# Mutating a minibinder against a CHAP domain-containing protein

The target is a CHAP domain-containing protein from the Acinetobacter calcoaceticus/baumannii complex.

Target sequence: MVQLKFGRLNKKLKKHLTEGIKSQNLEKNYNCAYINHTEIKNTQKINLEKFAEILRKRAKEKSQHQCAKYVRIALEAGGADTSGHPVAASDWGPTLKKIGYKEIPEEFNKPQLGDIYIITKTDKHQYGHIAGYDGSQWISDFKQKGHRIYSDHVNYRYFRM

Starting binder sequence: NETEKILIKIIIKILQYVMKELLKKIDYLQKELKKIEKKADNNSEEAIRMKQEIRDKMENLIKMYAFLQDEVEELEEELQ

Predicted starting complex, target first:
């Protein structure tokens, strides 16, 4: 059993390292092509339909531990200038406000297209979480069954354009 | 058996040590990012490239941290 656990851990570790290296290289090439194809508009208004479309297209079936990257790419596709963005999902509040979001009380009962929420940092969730609403479901780096993705108690910050 | 449980506990401690070291590296990189943001040439092409390289490294380290945390949780369930 312990040898099987080591084998599984080593296999999972190799997979994550390989995907990290490939993702970093693909991300650099993708970012260049992405900017060329998704031209930033002169207006400061974000296209929430495009944001939702890109979130849906890129999302995986399971967490990739890259929620902030995925939401950022979708926001940029909608025309947001996220330059100076933080890395940790929990730190995204100021960047969201810079691109035109307003922080509001939680609206999980009545979410609207383009809403974004953040799960704040805790000892167990050092970098938090971020997800956007596509009009029908919450999406981060994966399609979520609901806004609650952790079993323990967490605190939310909610944002609307 | 007890030998397997002891080995699993040792593995958990090793993974948690690596996770702690990842947090330190991420914090160090965050500080380096802030130093670049304070410089007068912060908006030069070279500074923008350096900042993005640091962000990319931090993203990969955060992904590794989250992976190790998942593995620790799986191992802790094995001890039940």
């Amino acid at each position: 059993m312990v040898q099987l656990k080591f084998g599984r851990l080593n296999k999972k570790l190799k997979k994550h390292l390989t995907e990290g290296i490939k993702s970093q290289n693909l991300e650099k090439n993708y970012n260049c092509a992405y900017i060329n194809h998704t031209e930033i508009k002169n207006t400061q208004k974000i296209n929430l339909e495009k944001f939702a479309e890109i979130l849906r297209k890129r999302a995986k079936e399971k967490s990739q531990h890259q929620c902030a990257k995925y939401v950022r790419i979708a926001l940029e596709a909608g025309g947001a200038d996220t330059s100076g963005h933080p890395v940790a999902a929990s730190d995204w509040g100021p960047t969201l406000k810079k691109i035109g979001y307003k922080e509001i009380p939680e609206e999980f009962n009545k979410p609207q297209l383009g809403d974004i929420y953040i799960i704040t940092k805790t000892d167990k969730h050092q970098y938090g979480h971020i997800a956007g609403y596509d009009g029908s479901q919450w999406i981060s780096d994966f399609k979520q069954k609901g806004h609650r993705i952790y079993s323990d108690h967490v605190n939310y910050r909610y944002f609307r354009m | 058996n007890e030998t397997e449980k002891i080995l699993i506990k040792i593995i958990i401690k090793i993974l948690q040590y690596v996770m702690k070291e990842l947090l330190k590296k991420i914090d160090y990189l965050q500080k380096e990012l802030k130093k670049i943001e304070k410089k007068a040439d912060n908006n030069s092409e070279e500074a923008i490239r350096m900042k993005q390289e640091i962000r990319d490294k931090m993203e990969n380290l955060i992904k590794m941290y989250a992976f190790l945390q998942d593995e620790v949780e799986e191992l802790e369930e094995e001890l039940q």

Every structure and binding outcome here is predicted from a modelled interface, not measured.

## Around target H65, V87 and Y127

What happens when the starting binder, the first baseline, takes I26L in helix 1 with R55K and F67Y in helix 2?

The mutant ranks lower and is dropped. L26 still meets target Y127. K55 keeps the arginine's hydrogen bond to the target H85 backbone and its contact with V87, but loses the packing against G84 and H85. The ring at 67 leaves target L9, K12, L13 and H16 for H65, and binder L23 loses target Y127. No single mutation can be blamed.

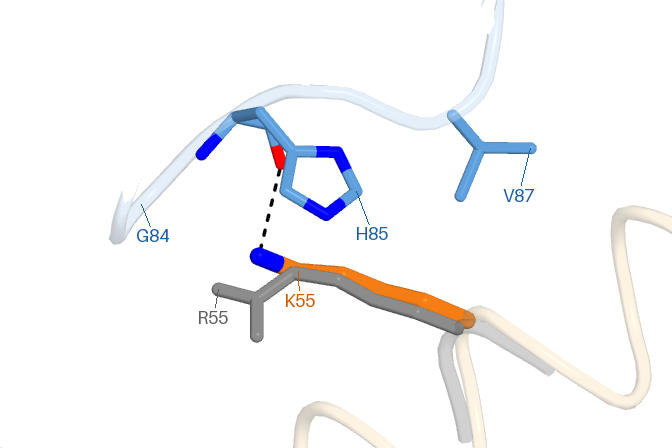
R55K beside target G84, H85 and V87, with the old side chain gray, the new one orange and target residues blue. Each close-up shows one of several predicted models, with close polar atoms joined by dashes; a bond that most other predictions lack is treated as absent in the text.

Does helix 2 tolerate I62V, the removal of one carbon?

No, predicted affinity falls sharply and I62 stays. The isoleucine lies against target V87 and Y127, whereas the valine mutant cannot be placed reliably on the target. The longer side chain may be needed to fill this hydrophobic space.

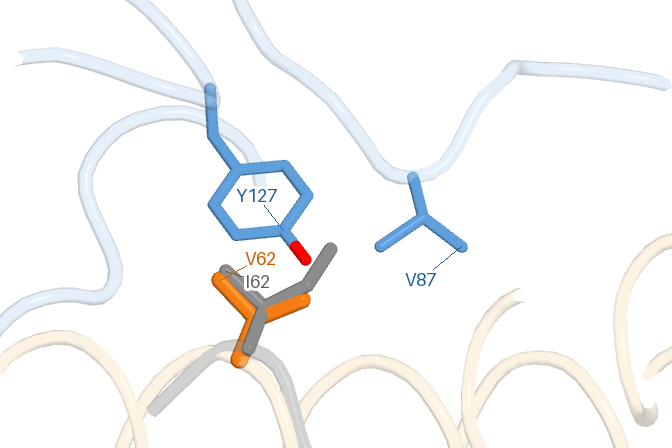
I62V with target V87 and Y127.

How does D70Y, farther along helix 2, fare?

It ranks far lower, so D70 is retained. The aspartate hydrogen-bonds to target H65, and with tyrosine the model finds no dependable binding arrangement. A bulky ring is plausibly a poor substitute for a short carboxylate beside this histidine.

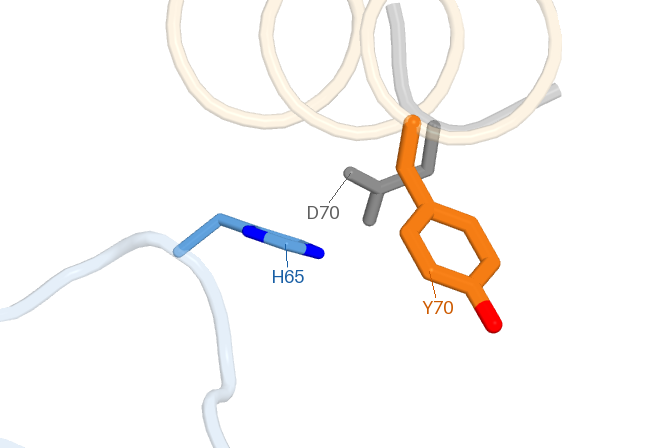
D70Y with target H65.

What does L23V do in helix 1?

The modelled interaction gets much stronger, and this mutant becomes the baseline. L23 rests against target Q126 and Y127, which V23 only grazes. Binder Y65 gains hydrogen bonds to the target backbone at D123 and K124, and binder I62 reaches target A88. In exchange, binder R55 loses its packing with target H85, E59 its salt bridge to target R72, and Q69 its bond to the target K124 backbone. The smaller side chain may let neighbouring residues settle better against this loop.

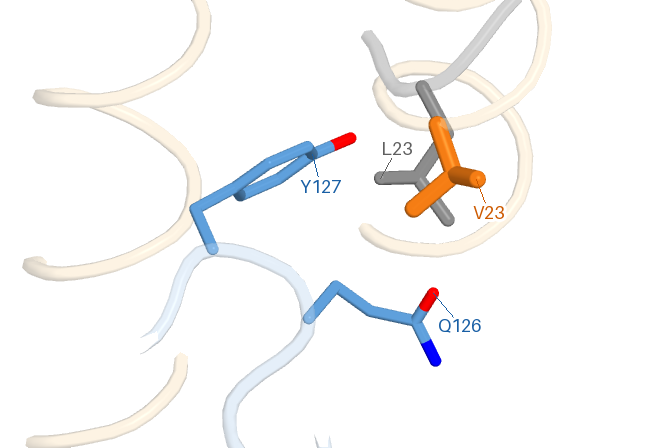
L23V with target Q126 and Y127.

What follows from A66G in helix 2?

Predicted affinity is about the same, and the baseline stands. The alanine's packing against target H65 gives way to a hydrogen bond from the glycine backbone. Binder R55 gains contact with target G84 and H85, and the E59 bridge to target R72 returns. However, binder I62 loses target V87 and A88, and Y65 its bond to target D123. These changes may cancel out.

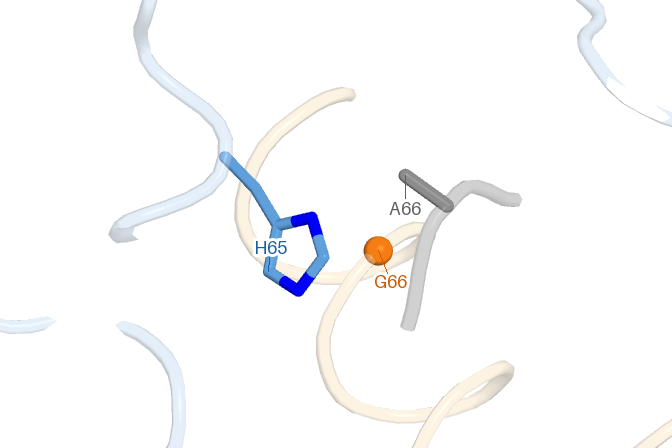
A66G with target H65.

How does E21L in helix 1 combine with K63S and Y65D in helix 2?

The modelled interaction gets much weaker, and none is kept. Position 21 has no lasting target contact either way. S63 keeps target H65 and Q66 but trades the lysine's contacts with H16 for a bond to the Q64 backbone. D65 touches and hydrogen-bonds to target Y127, giving up the tyrosine's contacts with D123, K124 and Q126. Binder I62 and Q69 also lose contacts, while R55 and E59 gain some. Replacing a broad ring with a small charged group is a plausible cause, though it is not isolated here.

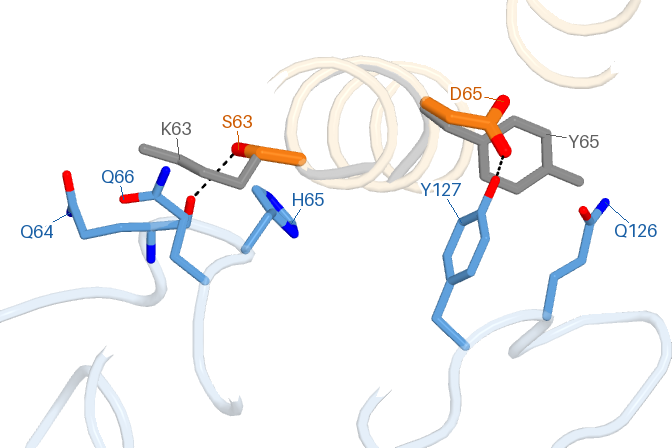
K63S and Y65D with target Q64, H65, Q66, Q126 and Y127, the old binder overlaid on the new pose.

## The edges near target K5 and G84

Does E78D, near the end of helix 2, make a difference?

The ranking hardly moves, and E78 stays. Both acids form a salt bridge with target K5, and the aspartate also packs against it. Either length appears sufficient to reach this flexible lysine.

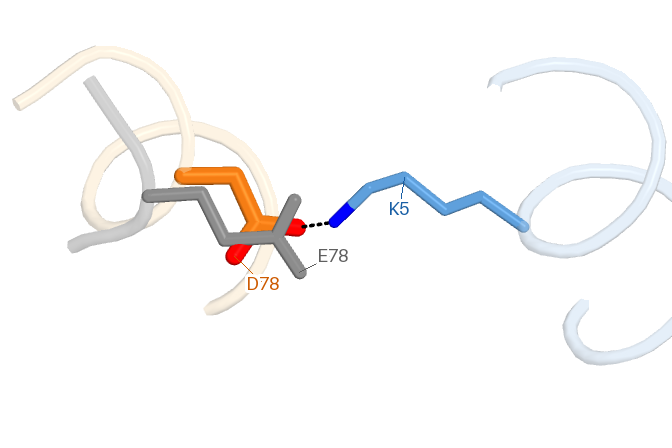
E78D with target K5.

What about removing a charge from helix 1 with E37Q?

Predicted affinity holds level, leaving the baseline as it is. E37 has no persistent partner, and Q37 only brushes target G84, so the charge here seems to matter little.

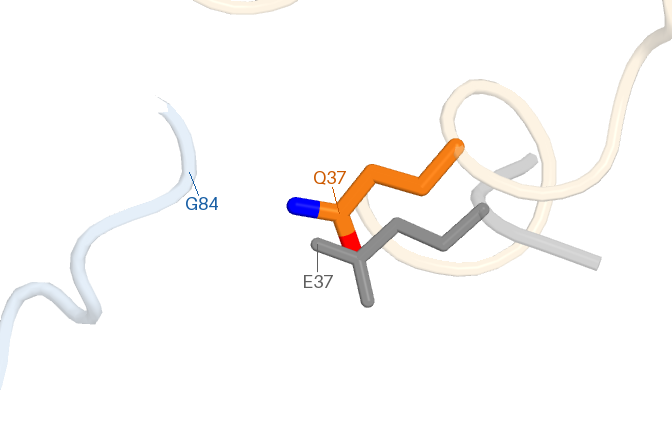
E37Q with target G84.

## Helix 2 from the target's loops to K5

What happens when helix 2 takes Q52D, K63S and A66G together?

Predicted affinity rises, and all three join V23 in the baseline. Position 52 makes no stable target contact before or after. S63 gives up target H16, bonds to the Q64 backbone and stays against H65 and Q66, while the G66 backbone bonds to target H65. Binder F67 gains target Q64, R55 packs against target H85 again, and E59 recovers target R72. Binder I62 loses target V87 and A88, and Y65 its bond to target D123.

Small residues at 63 and 66 may let the helix fit more closely against the target's Q64–Q66 loop. A66G alone is neutral, so the gain appears to need at least one of the other mutations.

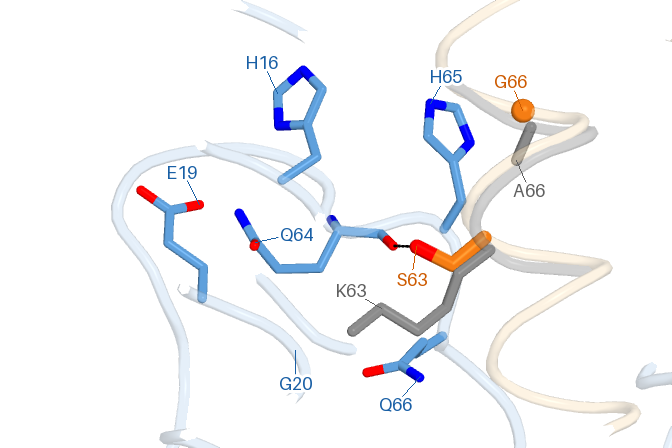
K63S and A66G with target H16, E19, G20, Q64, H65 and Q66.

Does deleting a hydroxyl with Y65F matter?

The mutant ranks about level with the baseline, which keeps Y65. Either ring lies against target Q126 and Y127, suggesting that the aromatic surface does the work in this design.

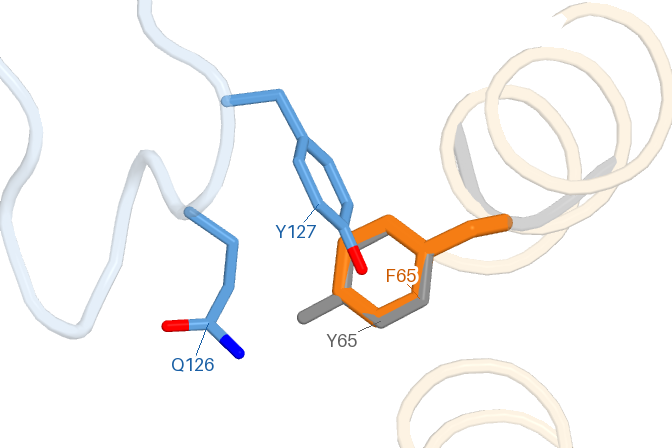
Y65F with target Q126 and Y127.

How does E78D behave on this baseline?

Again the modelled interaction is essentially unchanged, and the mutation is not adopted. D78 preserves the salt bridge to target K5 and adds packing against it, as before.

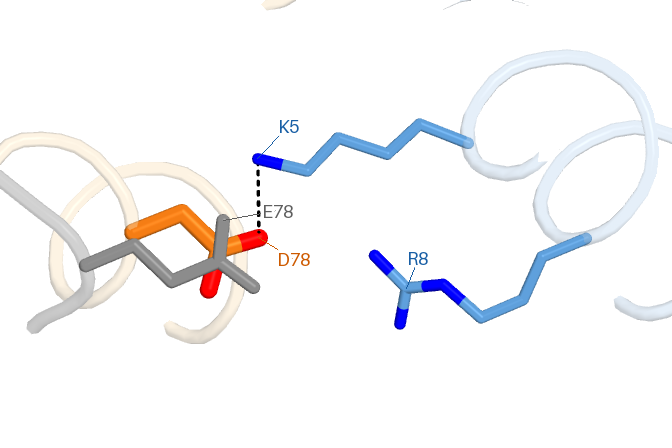
E78D with target K5 and R8.

What is the effect of I62T, F67Y and E78Y, all in helix 2?

This mutant ranks lower and is set aside. T62 still touches target Y127, Y67 keeps the phenylalanine's contacts with target H16, Q64 and H65, and binder E59 gains target V87. Y78 loses the salt bridge to target K5 and finds no replacement. That loss could be responsible, as could the added polarity at 62 or 67.

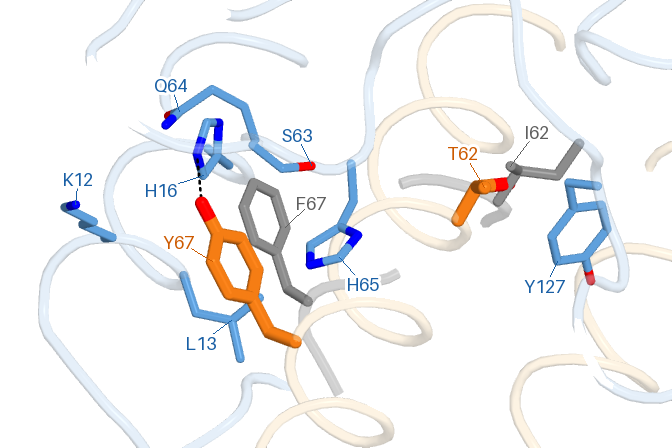
F67Y and I62T with target K12, L13, H16, S63, Q64, H65 and Y127.

## Both binder helices, the target's loops and its N-terminal helix

How does L7F in helix 1 fare alongside I62A and Q69H in helix 2?

Predicted affinity falls steeply, so the baseline holds. F7 makes fuller contact with target V2 than leucine does. A62 still meets target Y127 but offers much less hydrophobic surface, and H69 only skims target K124, whose backbone Q69 hydrogen-bonds. Binder Y65 loses target Q126, although E59 gains target V87 and N60 gains target G20. The mutations at 62 and 69 are the likelier causes, but their effects cannot be separated.

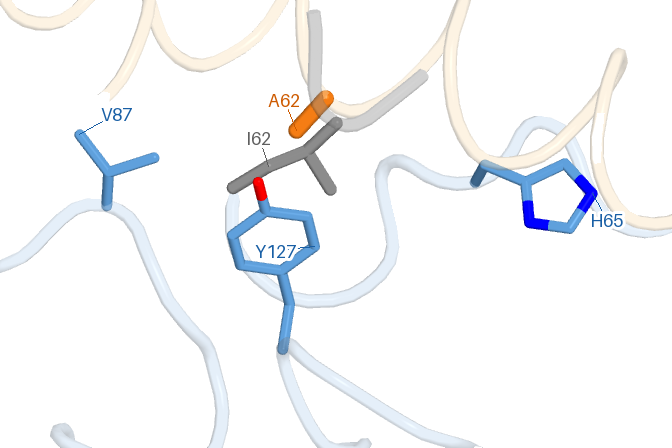
I62A with target H65, V87 and Y127.

What if L7F comes with M58Y and E71T in helix 2 instead?

The mutant ranks far lower and is discarded. This time F7 has no consistent target contact. Y58 lies against target V87 as methionine does, and binder Y65 swaps packing for a hydrogen bond at target Q126. T71 loses both the glutamate's salt bridge to target K12 and its contact with L9. Short and uncharged, threonine is the leading suspect, though it is not tested alone.

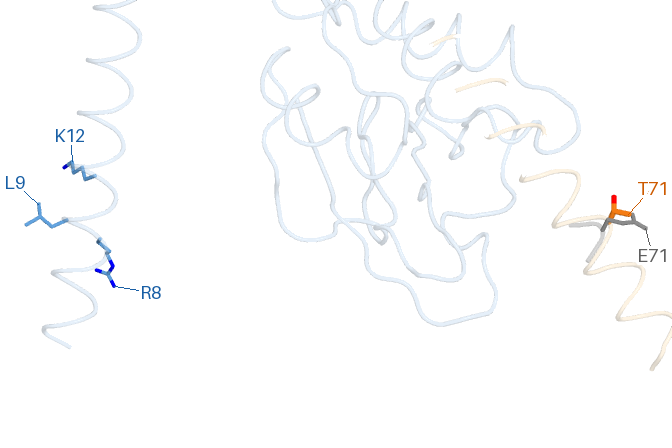
E71T with target R8, L9 and K12.

What results from I8E in helix 1 with E59Y and I62T in helix 2?

A much weaker modelled interaction results, and nothing carries forward. E8 just reaches target V2, where I8 has no regular partner. Y59 keeps target K69 and adds V87, but cannot form the glutamate's salt bridge to R72. T62 stays against target Y127, and binder Q69 loses its bond to the target K124 backbone. The lost charge and the polar residue at 62 may both contribute.

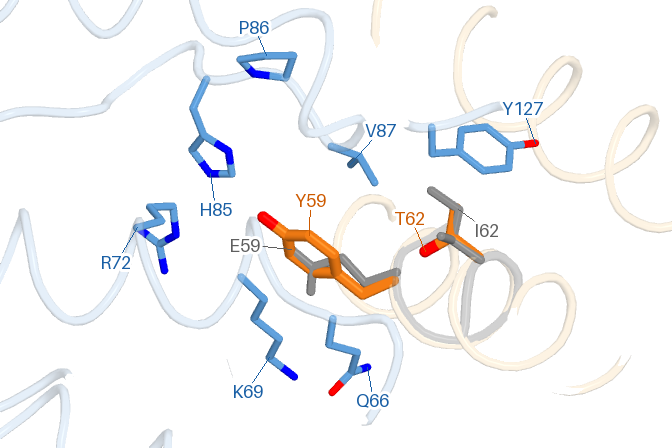
E59Y and I62T with target Q66, K69, R72, H85, P86, V87 and Y127.

How does helix 1 respond to I11Q, Y17F and I26V?

Predicted affinity is little changed, and the baseline remains. I11 rests against target F6, whereas Q11 lightly touches K5, F6 and L9. Neither ring at 17 engages the target steadily, and V26 keeps the contact with target Y127. Binder V23 gains target Q126, while Q69 loses its bond to target K124. These helix 1 positions seem fairly forgiving.

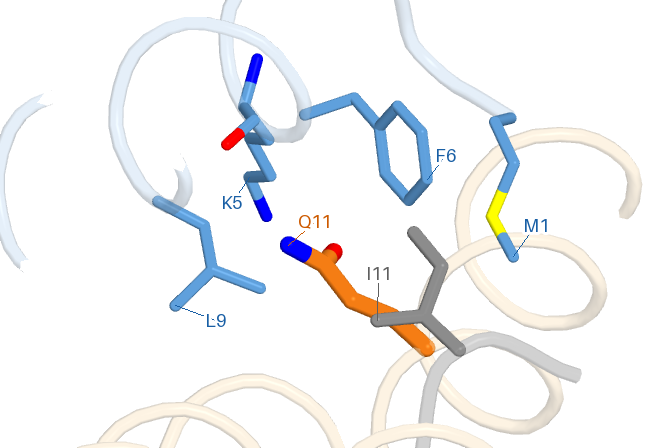
I11Q with target M1, K5, F6 and L9.

What does I8T do in helix 1?

It ranks about the same, so I8 stays. Neither side chain holds a lasting contact with the target, which probably explains the tolerance.

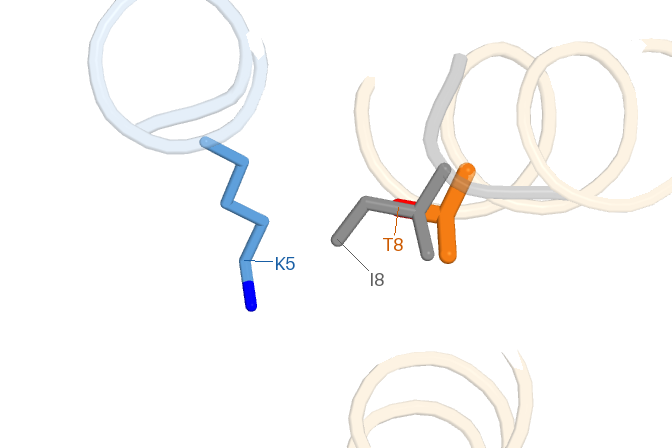
I8T with target K5.

## The whole interface

The best design carries L23V, Q52D, K63S and A66G. It ranks far higher than the starting binder, and its interface is predicted with confidence.

Final binder sequence: NETEKILIKIIIKILQYVMKELVKKIDYLQKELKKIEKKADNNSEEAIRMKDEIRDKMENLISMYGFLQDEVEELEEELQ

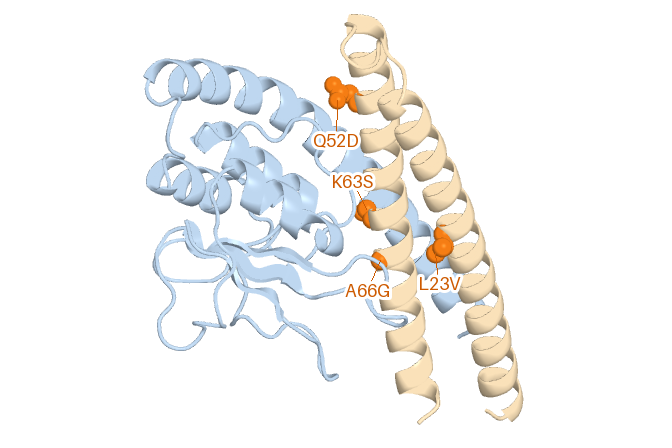
The final complex, with the target pale blue, the binder pale orange and side chains that differ from the start as orange spheres.

The predictions favor an interface carried mainly by binder helix 2. Against target Q126 and Y127, they favor isoleucine at 62, an aromatic ring at 65 and, from helix 1, valine over leucine at 23. Along target Q64–Q66, they favor serine at 63 with glycine at 66, a benefit seen only together with D52. Nearby, binder F67 supplies packing and D70 hydrogen-bonds to target H65, while binder R55 and M58 cover target V87.

The best design also matches the target's positive charges with acids: binder E59 meets target R72, E71 and E74 meet target K12, and position 78, where either acid serves, meets target K5.

The clearest things to avoid are shortening I62 and putting tyrosine at 70, since I62V and D70Y each sharply lower predicted affinity alone. Aspartate at 65, tyrosine at 67 and loss of the acids at 59, 71 or 78 also appear only in lower-ranking mutants, but always alongside other mutations, so those warnings are less certain.